# A nanobody against S100-A16-like from Solea

Target, S100-A16-like: MEEAVKTIVTTFVSHAKGKENLKSGAFKKMVQQNFSSIMEDTDSSSAIKEMQQGLDANDDGEVSFQEYLTLIGYVANSMSKKVCDSYQVAAP

Starting nanobody, numbered sequentially along the chain: QVQLQESGGGLVQAGGSLRLSCAASGSISGFYSGGWYRQAPGKQREFVAISGLLKTRYAGSVKGRFTISRDNAKNTVYLQMNSLEPEDTAVYYCNVLDLGRRYWGQGTQVTVSA

Predicted structure:
């Protein structure tokens, strides 16, 4: 669990280059590099821009760590069904 | 796959109101954003409104007149259209983003008569 949380944090910090927020270019790269298997739409750049705009609650053109955590929660919640469906333990 | 069911379109006089609905069903994983686009005859499809996870956006031409809302429990997005003008006449398309996959509705006709 701690390693997963560390990965969430270090992913944000590395793409933000130690700054407080992800700018549009950094947000796009973060999504493309870390969620590419989920983003299979043929217009993935348009979808990523829409995602960034939908997280930018204070309308400053950037994504804060707290807003980024909202995306992580959304992705985790969305994936929970797939993980549960694929969790078919083959008897040893 | 996600299926979108649009409703609420029709004919209305200028100054009137309509409420569009778009219900997403099927294997929806999570309703990231829901929005509306429109296409008038002979014109390109244009953005109208979108409800994201934390932020809602409107096209300048509809700001103050249209209100988008959503019911995440029902996977439904709504567009309340007030003070309708003949220039709002178009086919309105619902658009949903679910885990980065984009889905479109069939469109619903809105006609605003003078």
């Amino acid at each position: 669990m701690e390693e997963a949380v560390k990965t969430i944090v270090t992913t944000f910090v590395s793409h933000a280059k130690g700054k407080e927020n992800l700018k549009s270019g950094a947000f796009k790269k973060m999504v493309q590099q870390n969620f590419s298997s989920i983003m299979e739409d043929t217009d993935s750049s348009s979808a990523i821009k829409e995602m960034q705009q939908g997280l930018d609650a204070n309308d400053d053109g950037e994504v804060s760590f707290q807003e980024y955590l909202t995306l992580i929660g959304y992705v985790a919640n969305s994936m929970s069904k797939k993980v549960c469906d694929s969790y078919q333990v083959a008897a040893p | 796959q996600v299926q979108l069911q649009e409703s609420g379109g029709g004919l209305v006089q200028a100054g009137g109101s309509l409420r569009l609905s778009c219900a997403a069903s099927g294997s929806i994983s999570g309703f990231y954003s829901g929005g509306w686009y429109r296409q008038a005859p002979g014109k390109q499809r244009e953005f109208v409104a979108i409800s994201g996870l934390l932020k809602t956006r409107y096209a300048g031409s509809v700001k103050g007149r249209f209100t988008i809302s959503r019911d995440n429990a029902k996977n439904t997005v709504y567009l309340q259209m007030n003070s309708l003008e003949p220039e709002d006449t178009a086919v309105y398309y619902c658009n949903v983003l679910d885990l980065g996959r984009r889905y479109w509705g069939q469109g619903t006709q809105v006609t605003v008569s003078a």

All structures and outcomes described here are computed predictions, and none has been measured experimentally.

## Step 1: Y32L, G34A and L54I

With Y32L, G34A and L54I, the binder ranks higher than the start. In CDR1, Leu32 stays against the target's Met51 and Tyr74, trading tyrosine's hydrogen bond to the Met51 backbone for a backbone bond to Tyr74. Ala34 makes no lasting contact. In CDR2, Ile54 keeps leucine's contacts and adds the target's Ala57, while the binder's Leu53 now reaches Leu71. Closer nonpolar packing may explain the gain, though no single mutation can be credited. All three are carried forward.

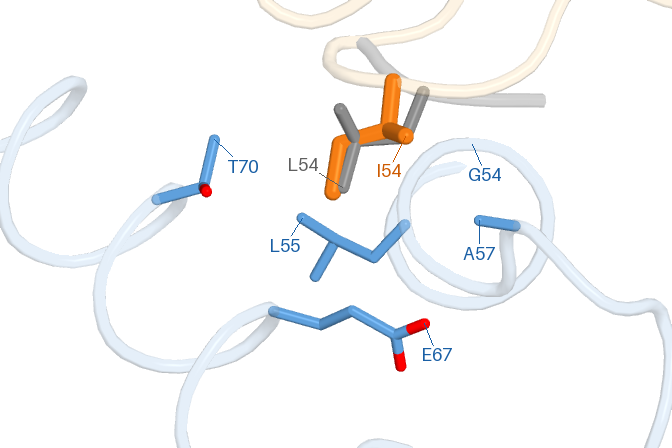
L54I beside target Gly54, Leu55, Ala57, Glu67 and Thr70, with the old side chain gray, the new one orange and target residues blue. Here and below, any dashes link polar atoms that lie close in one sampled model; the text follows the consensus of the predictions, so the two can differ.

## Step 2: R101K

R101K, in CDR3, is predicted to be neutral. Arg101 forms a salt bridge with the target's Asp41, whereas lysine only grazes Glu40. That bridge seems to contribute little at this stage. Arginine stays.

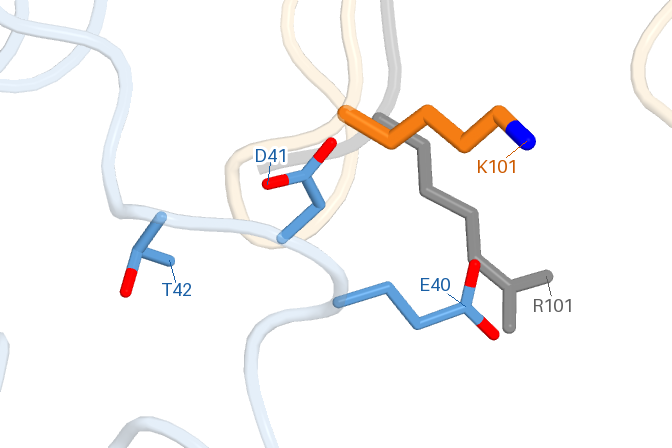
R101K with target Glu40, Asp41 and Thr42.

## Step 3: L32F, I54L and T56P

Together, L32F, I54L and T56P rank far lower than the best design so far. Phe32 reaches further, to the target's Leu55 and Leu71, but the binder's Leu53 loses Leu71, and Leu54 gives up Ala57. Pro56 has no stable contact, yet neighboring Lys55 loses its backbone hydrogen bond to the target's Gly54. Proline may distort CDR2, or phenylalanine may crowd it. The set is dropped.

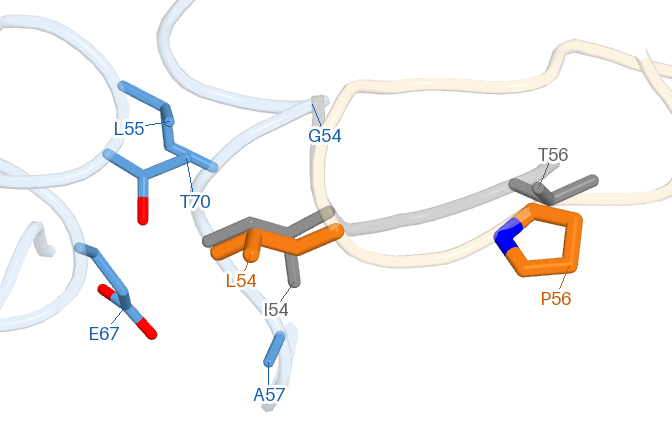
I54L and T56P with target Gly54, Leu55, Ala57, Glu67 and Thr70.

## Step 4: F31W

F31W is predicted to diminish binding and is not kept. Either ring merely brushes the target's Tyr74, but with tryptophan the binder's Gly30 and Leu32 lose their backbone hydrogen bonds to that tyrosine, which bonds to Asp98 instead. The larger ring probably disturbs the shape of CDR1.

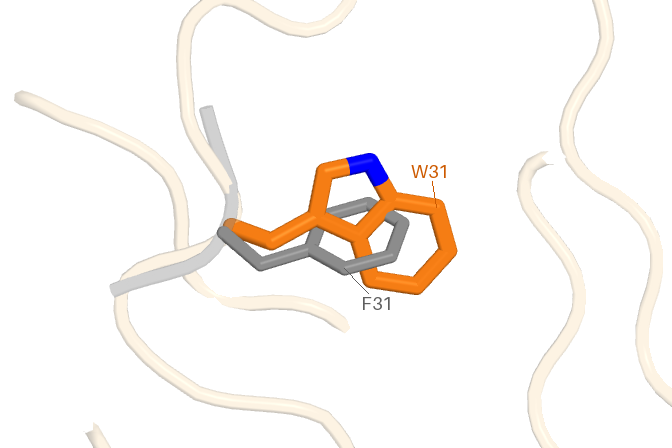
F31W, with no target residue close enough to be drawn.

## Step 5: G100R

G100R is predicted to boost binding. The binder's Gly100 offers only a backbone hydrogen bond to the target's Thr42. Arginine retains it, forms a salt bridge with Glu40 and pairs its backbone with those of Glu40 and Asp41. The binder's Leu99 also gains a backbone bond to Thr42. A long cationic side chain suits this acidic loop and plausibly anchors CDR3 along it. This becomes the best design so far.

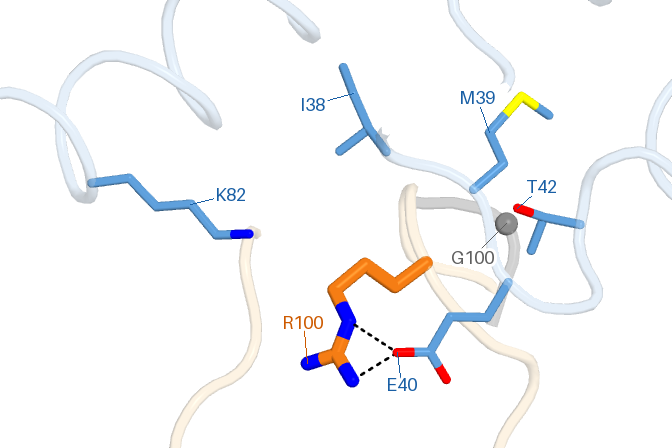
G100R, with the old binder laid onto the new pose, near target Ile38, Met39, Glu40, Thr42 and Lys82.

## Step 6: G52F, I54L and R57K

The CDR2 combination of G52F, I54L and R57K ranks lower and is set aside. Phe52 lies against the target's Gln53 and Gly54, which glycine hardly reaches, and Leu54 matches isoleucine's contacts. Lys57, however, lacks arginine's hydrogen bond to Gln53, and the binder's Leu53 loses both its backbone bond to Gly54 and its contact with Leu71. Added bulk at position 52 may displace the loop, but this step cannot separate the causes.

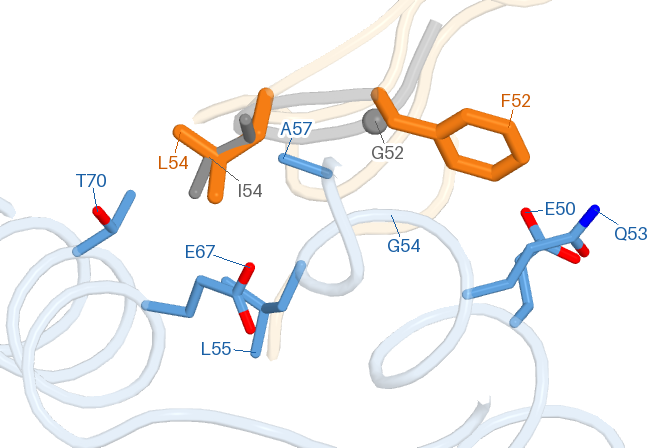
I54L and G52F with target Glu50, Gln53, Gly54, Leu55, Ala57, Glu67 and Thr70.

## Step 7: K55T

K55T leaves the ranking about the same. The binder gives up a salt bridge to the target's Asp59, while threonine hydrogen-bonds to the backbone of Gln53 and Gly54. Both residues pair their own backbone with Gly54, which may matter more than the side chain. Lysine is retained.

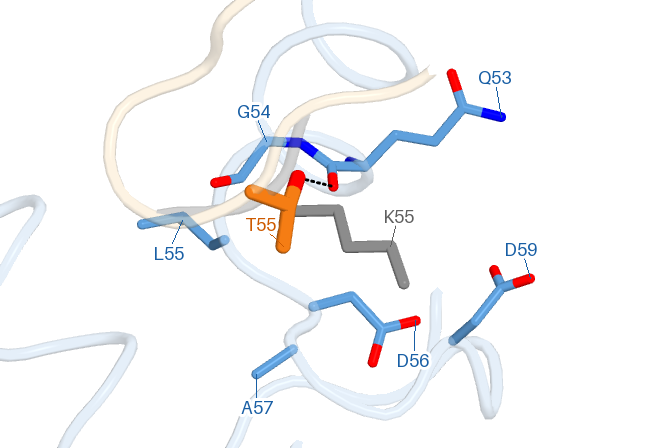
K55T with target Gln53, Gly54, Asp56, Ala57 and Asp59.

## Step 8: L97F

For L97F, in CDR3, the predicted effect is neutral. Leucine touches the target's Thr42 and Glu50, and phenylalanine touches Ala47 and Met51 instead. Backbone hydrogen bonds around the target's Tyr74 are also reshuffled. The ring appears to exchange one patch for another without net gain, and it is not adopted.

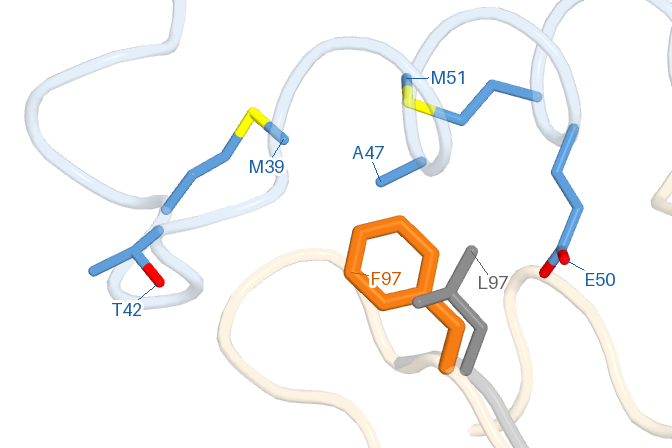
L97F with target Thr42, Ala47, Glu50 and Met51.

## Step 9: G52T

G52T is predicted to be deleterious. Threonine adds a hydrogen bond to the backbone of the target's Gly54, but the binder's Leu53 loses its own bond to Gly54 and its contact with Leu55. The same bond disappears alongside Phe52 in step 6, suggesting that CDR2 needs the small size or flexibility of glycine to seat Leu53. Gly52 stays.

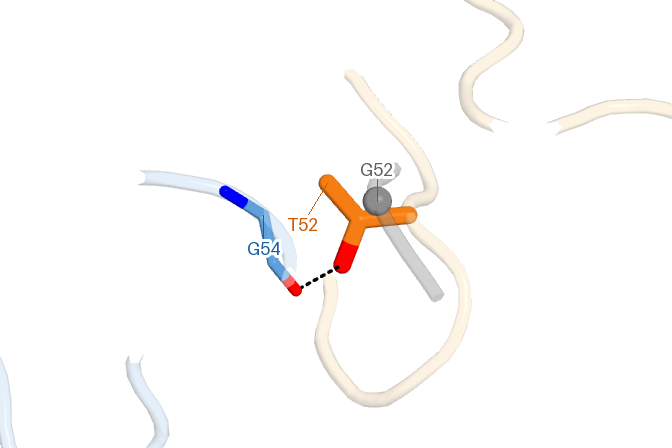
G52T beside target Gly54.

## Step 10: S33D, R101S and R102T

The binder carrying S33D, R101S and R102T ranks lower. Ser33 hydrogen-bonds to the target's Glu50, whereas aspartate puts a like charge beside it. Ser101 bonds to Asp41 but forfeits a salt bridge to Glu40, and Thr102 forfeits one to Glu50, although the binder's Arg57 picks up that partner. Each mutation makes the binder more negative against an acidic surface, a likely shared cause. None is kept.

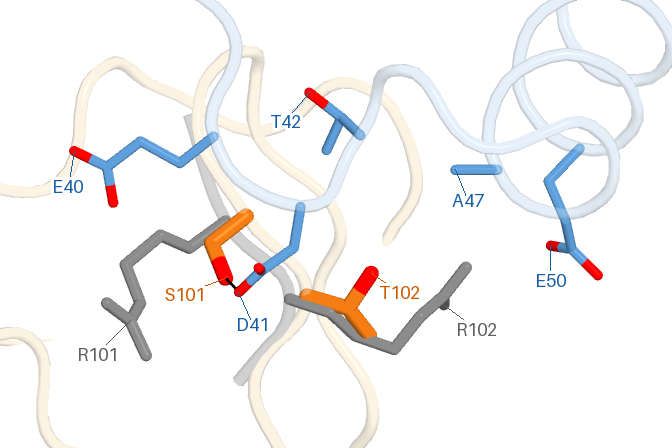
R101S and R102T with target Glu40, Asp41, Thr42 and Glu50.

## Step 11: L32F, D98M and R100Y

Combining L32F, D98M and R100Y is predicted to diminish binding. Phe32 again extends to the target's Leu55 and Leu71 while the binder's Leu53 loses Leu71, so the two may compete for space. Met98, like aspartate, scarcely meets the target. Tyr100 rests against Ile38 and Lys82, abandoning arginine's salt bridge and backbone bonds to the acidic loop. That loss is a plausible contributor, though it is not isolated here. The set is discarded.

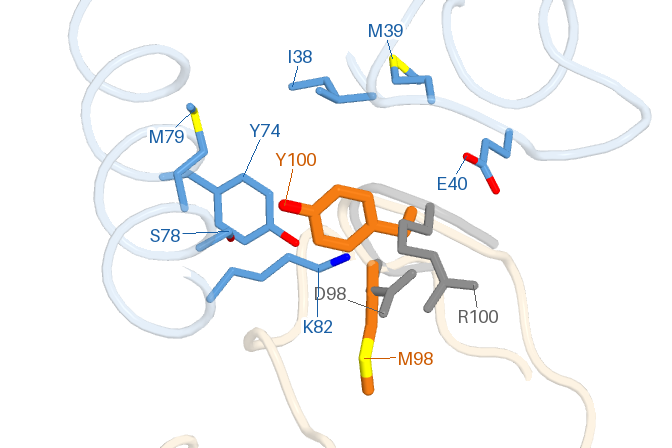
R100Y and D98M with target Ile38, Glu40, Tyr74 and Lys82.

## Step 12: L53I, L97I and L99F

L53I, L97I and L99F together rank far lower and are dropped. The binder cannot be placed reliably, so there are no new contacts to interpret. The original leucines cover much of the interface: Leu53 meets the target's Leu55, Thr70, Leu71 and Tyr74, Leu97 meets Thr42 and Glu50, and Leu99 meets Ile38, Tyr74 and Val75. All the replacements are hydrophobic, which suggests that shape matters too.

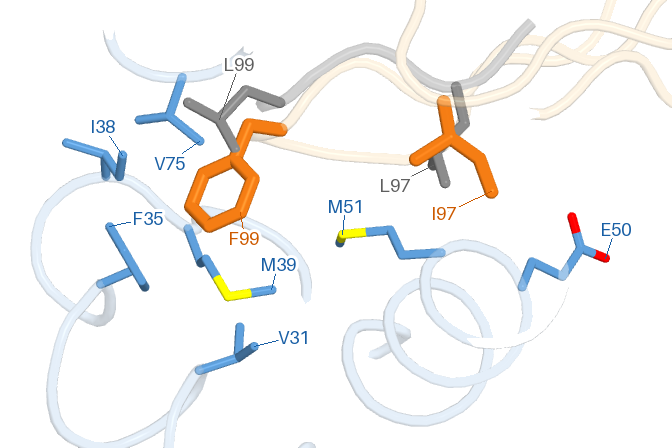
L99F and L97I with target Phe35, Ile38, Met39, Glu50, Met51 and Val75.

## Step 13: D98R

D98R is predicted to be strongly deleterious, so aspartate stays. Neither side chain has much contact with the target, and direct interactions do not explain the size of the drop. Nearby, the binder's Leu97 and Leu99 lose their hold on the target's Thr42, and Arg100 comes close to the like-charged Lys82. Asp98 may help organize an arginine-rich CDR3 from within.

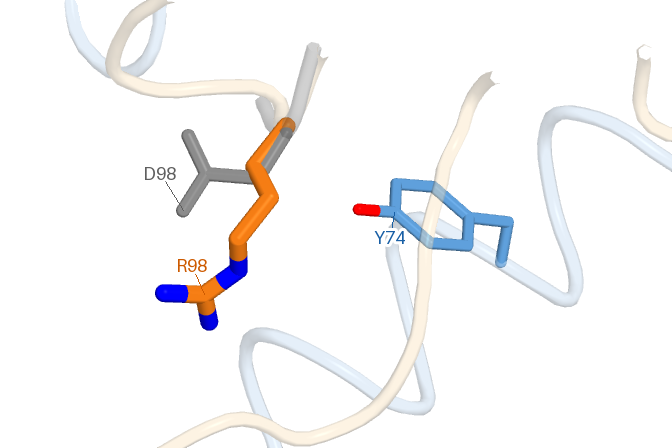
D98R beside target Tyr74.

## Step 14: L53I

On its own, L53I ranks lower. Isoleucine preserves the backbone bond to the target's Gly54 and the contacts with Leu55, Thr70 and Tyr74, but misses Leu71. Leucine branches further from the backbone and probably fills this hydrophobic site more deeply. It is retained.

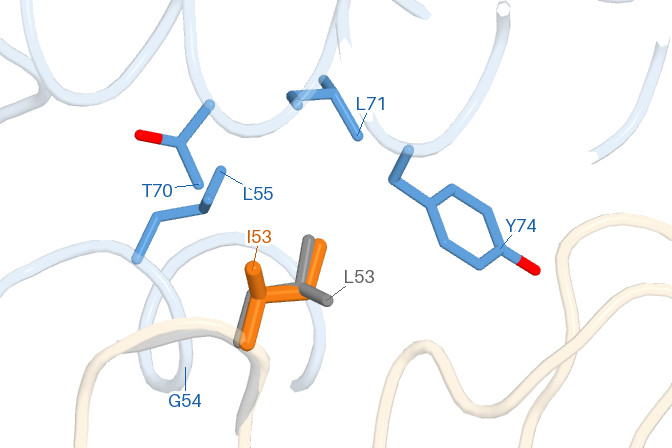
L53I with target Gly54, Leu55, Thr70, Leu71 and Tyr74.

## Step 15: L97M

L97M is predicted to be beneficial. Methionine keeps leucine's contacts with the target's Thr42 and Glu50 and adds Ala47 and Met51, the patch that phenylalanine reaches in step 8. Its flexible, unbranched chain seems able to span both. The binder's Leu99 also gains Phe35 while easing off the side chain of Tyr74, and Ser29 hydrogen-bonds to Ser78. The mutation joins the best design so far.

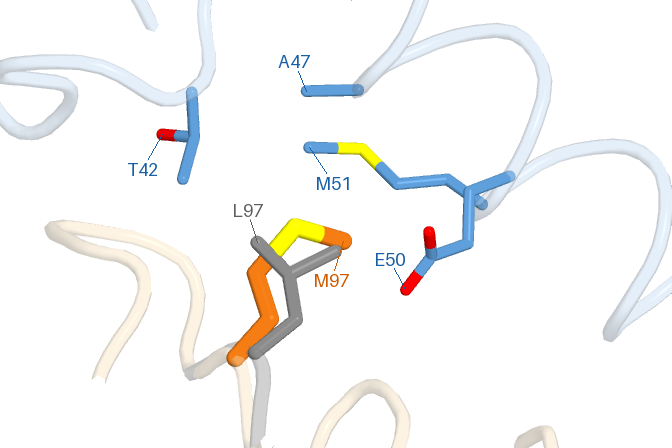
L97M with target Thr42, Ala47, Glu50 and Met51.

## Step 16: F31V, D98A and R101K

With F31V, D98A and R101K, the binder ranks far lower, and the set is rejected. No dependable arrangement of the complex emerges. Beforehand, Phe31 and Asp98 only skim the target, while Arg101 forms a salt bridge with its Glu40. Steps 4 and 13 suggest that positions 31 and 98 support the loops, and R101K is neutral in an earlier background, but the cause here remains unresolved.

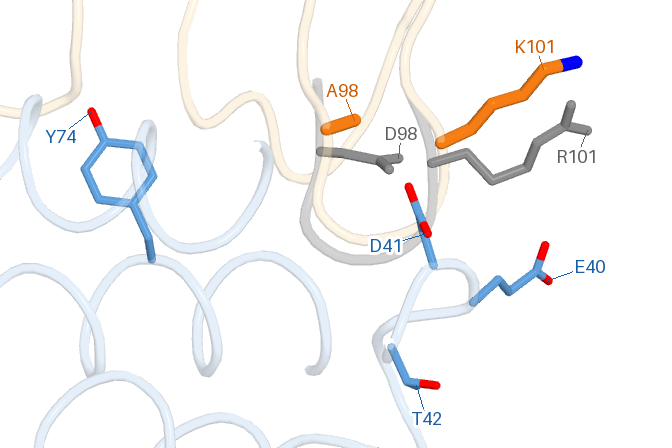
R101K and D98A with target Glu40, Asp41, Thr42 and Tyr74.

## The final design

The best design overall comes from step 15 and carries Y32L, G34A, L54I, L97M and G100R. It ranks far higher than the start, and its interface is predicted with confidence.

Final sequence: QVQLQESGGGLVQAGGSLRLSCAASGSISGFLSAGWYRQAPGKQREFVAISGLIKTRYAGSVKGRFTISRDNAKNTVYLQMNSLEPEDTAVYYCNVMDLRRRYWGQGTQVTVSA

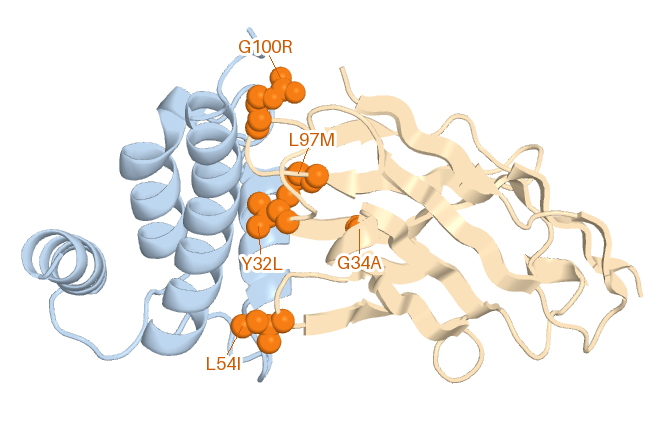
The final complex, with the target pale blue, the binder pale orange and side chains that differ from the start shown as orange spheres.

## What this target wants from a binder

The predictions favor well-fitted aliphatic side chains against the target's helices. The binder's Leu53 reaches Leu71, Met97 spans from Thr42 to Met51, and Leu99 sits among Phe35, Ile38, Met39 and Val75. Leu32 and Ile54 extend this surface, although their benefit is seen only as part of a group.

In CDR2, the backbone of positions 53 to 55 pairs with the target's Gly54. Glycine is favored at binder position 52, while position 55 accepts lysine or threonine.

Positive charge is favored where it has an acidic partner, most clearly at Arg100 opposite the target's Glu40. The binder's Arg101 shares that partner, while Arg102 and the small, uncharged Ser33 engage Glu50.

The predictions argue against isoleucine at binder position 53, threonine at 52, tryptophan at 31 and especially arginine at 98. Phenylalanine at 32, proline at 56 and aspartate at 33 are suspect, though tested only in combinations. Phe31 and Asp98 are best left in place despite their slight contact with the target, since they may hold the binding loops in shape.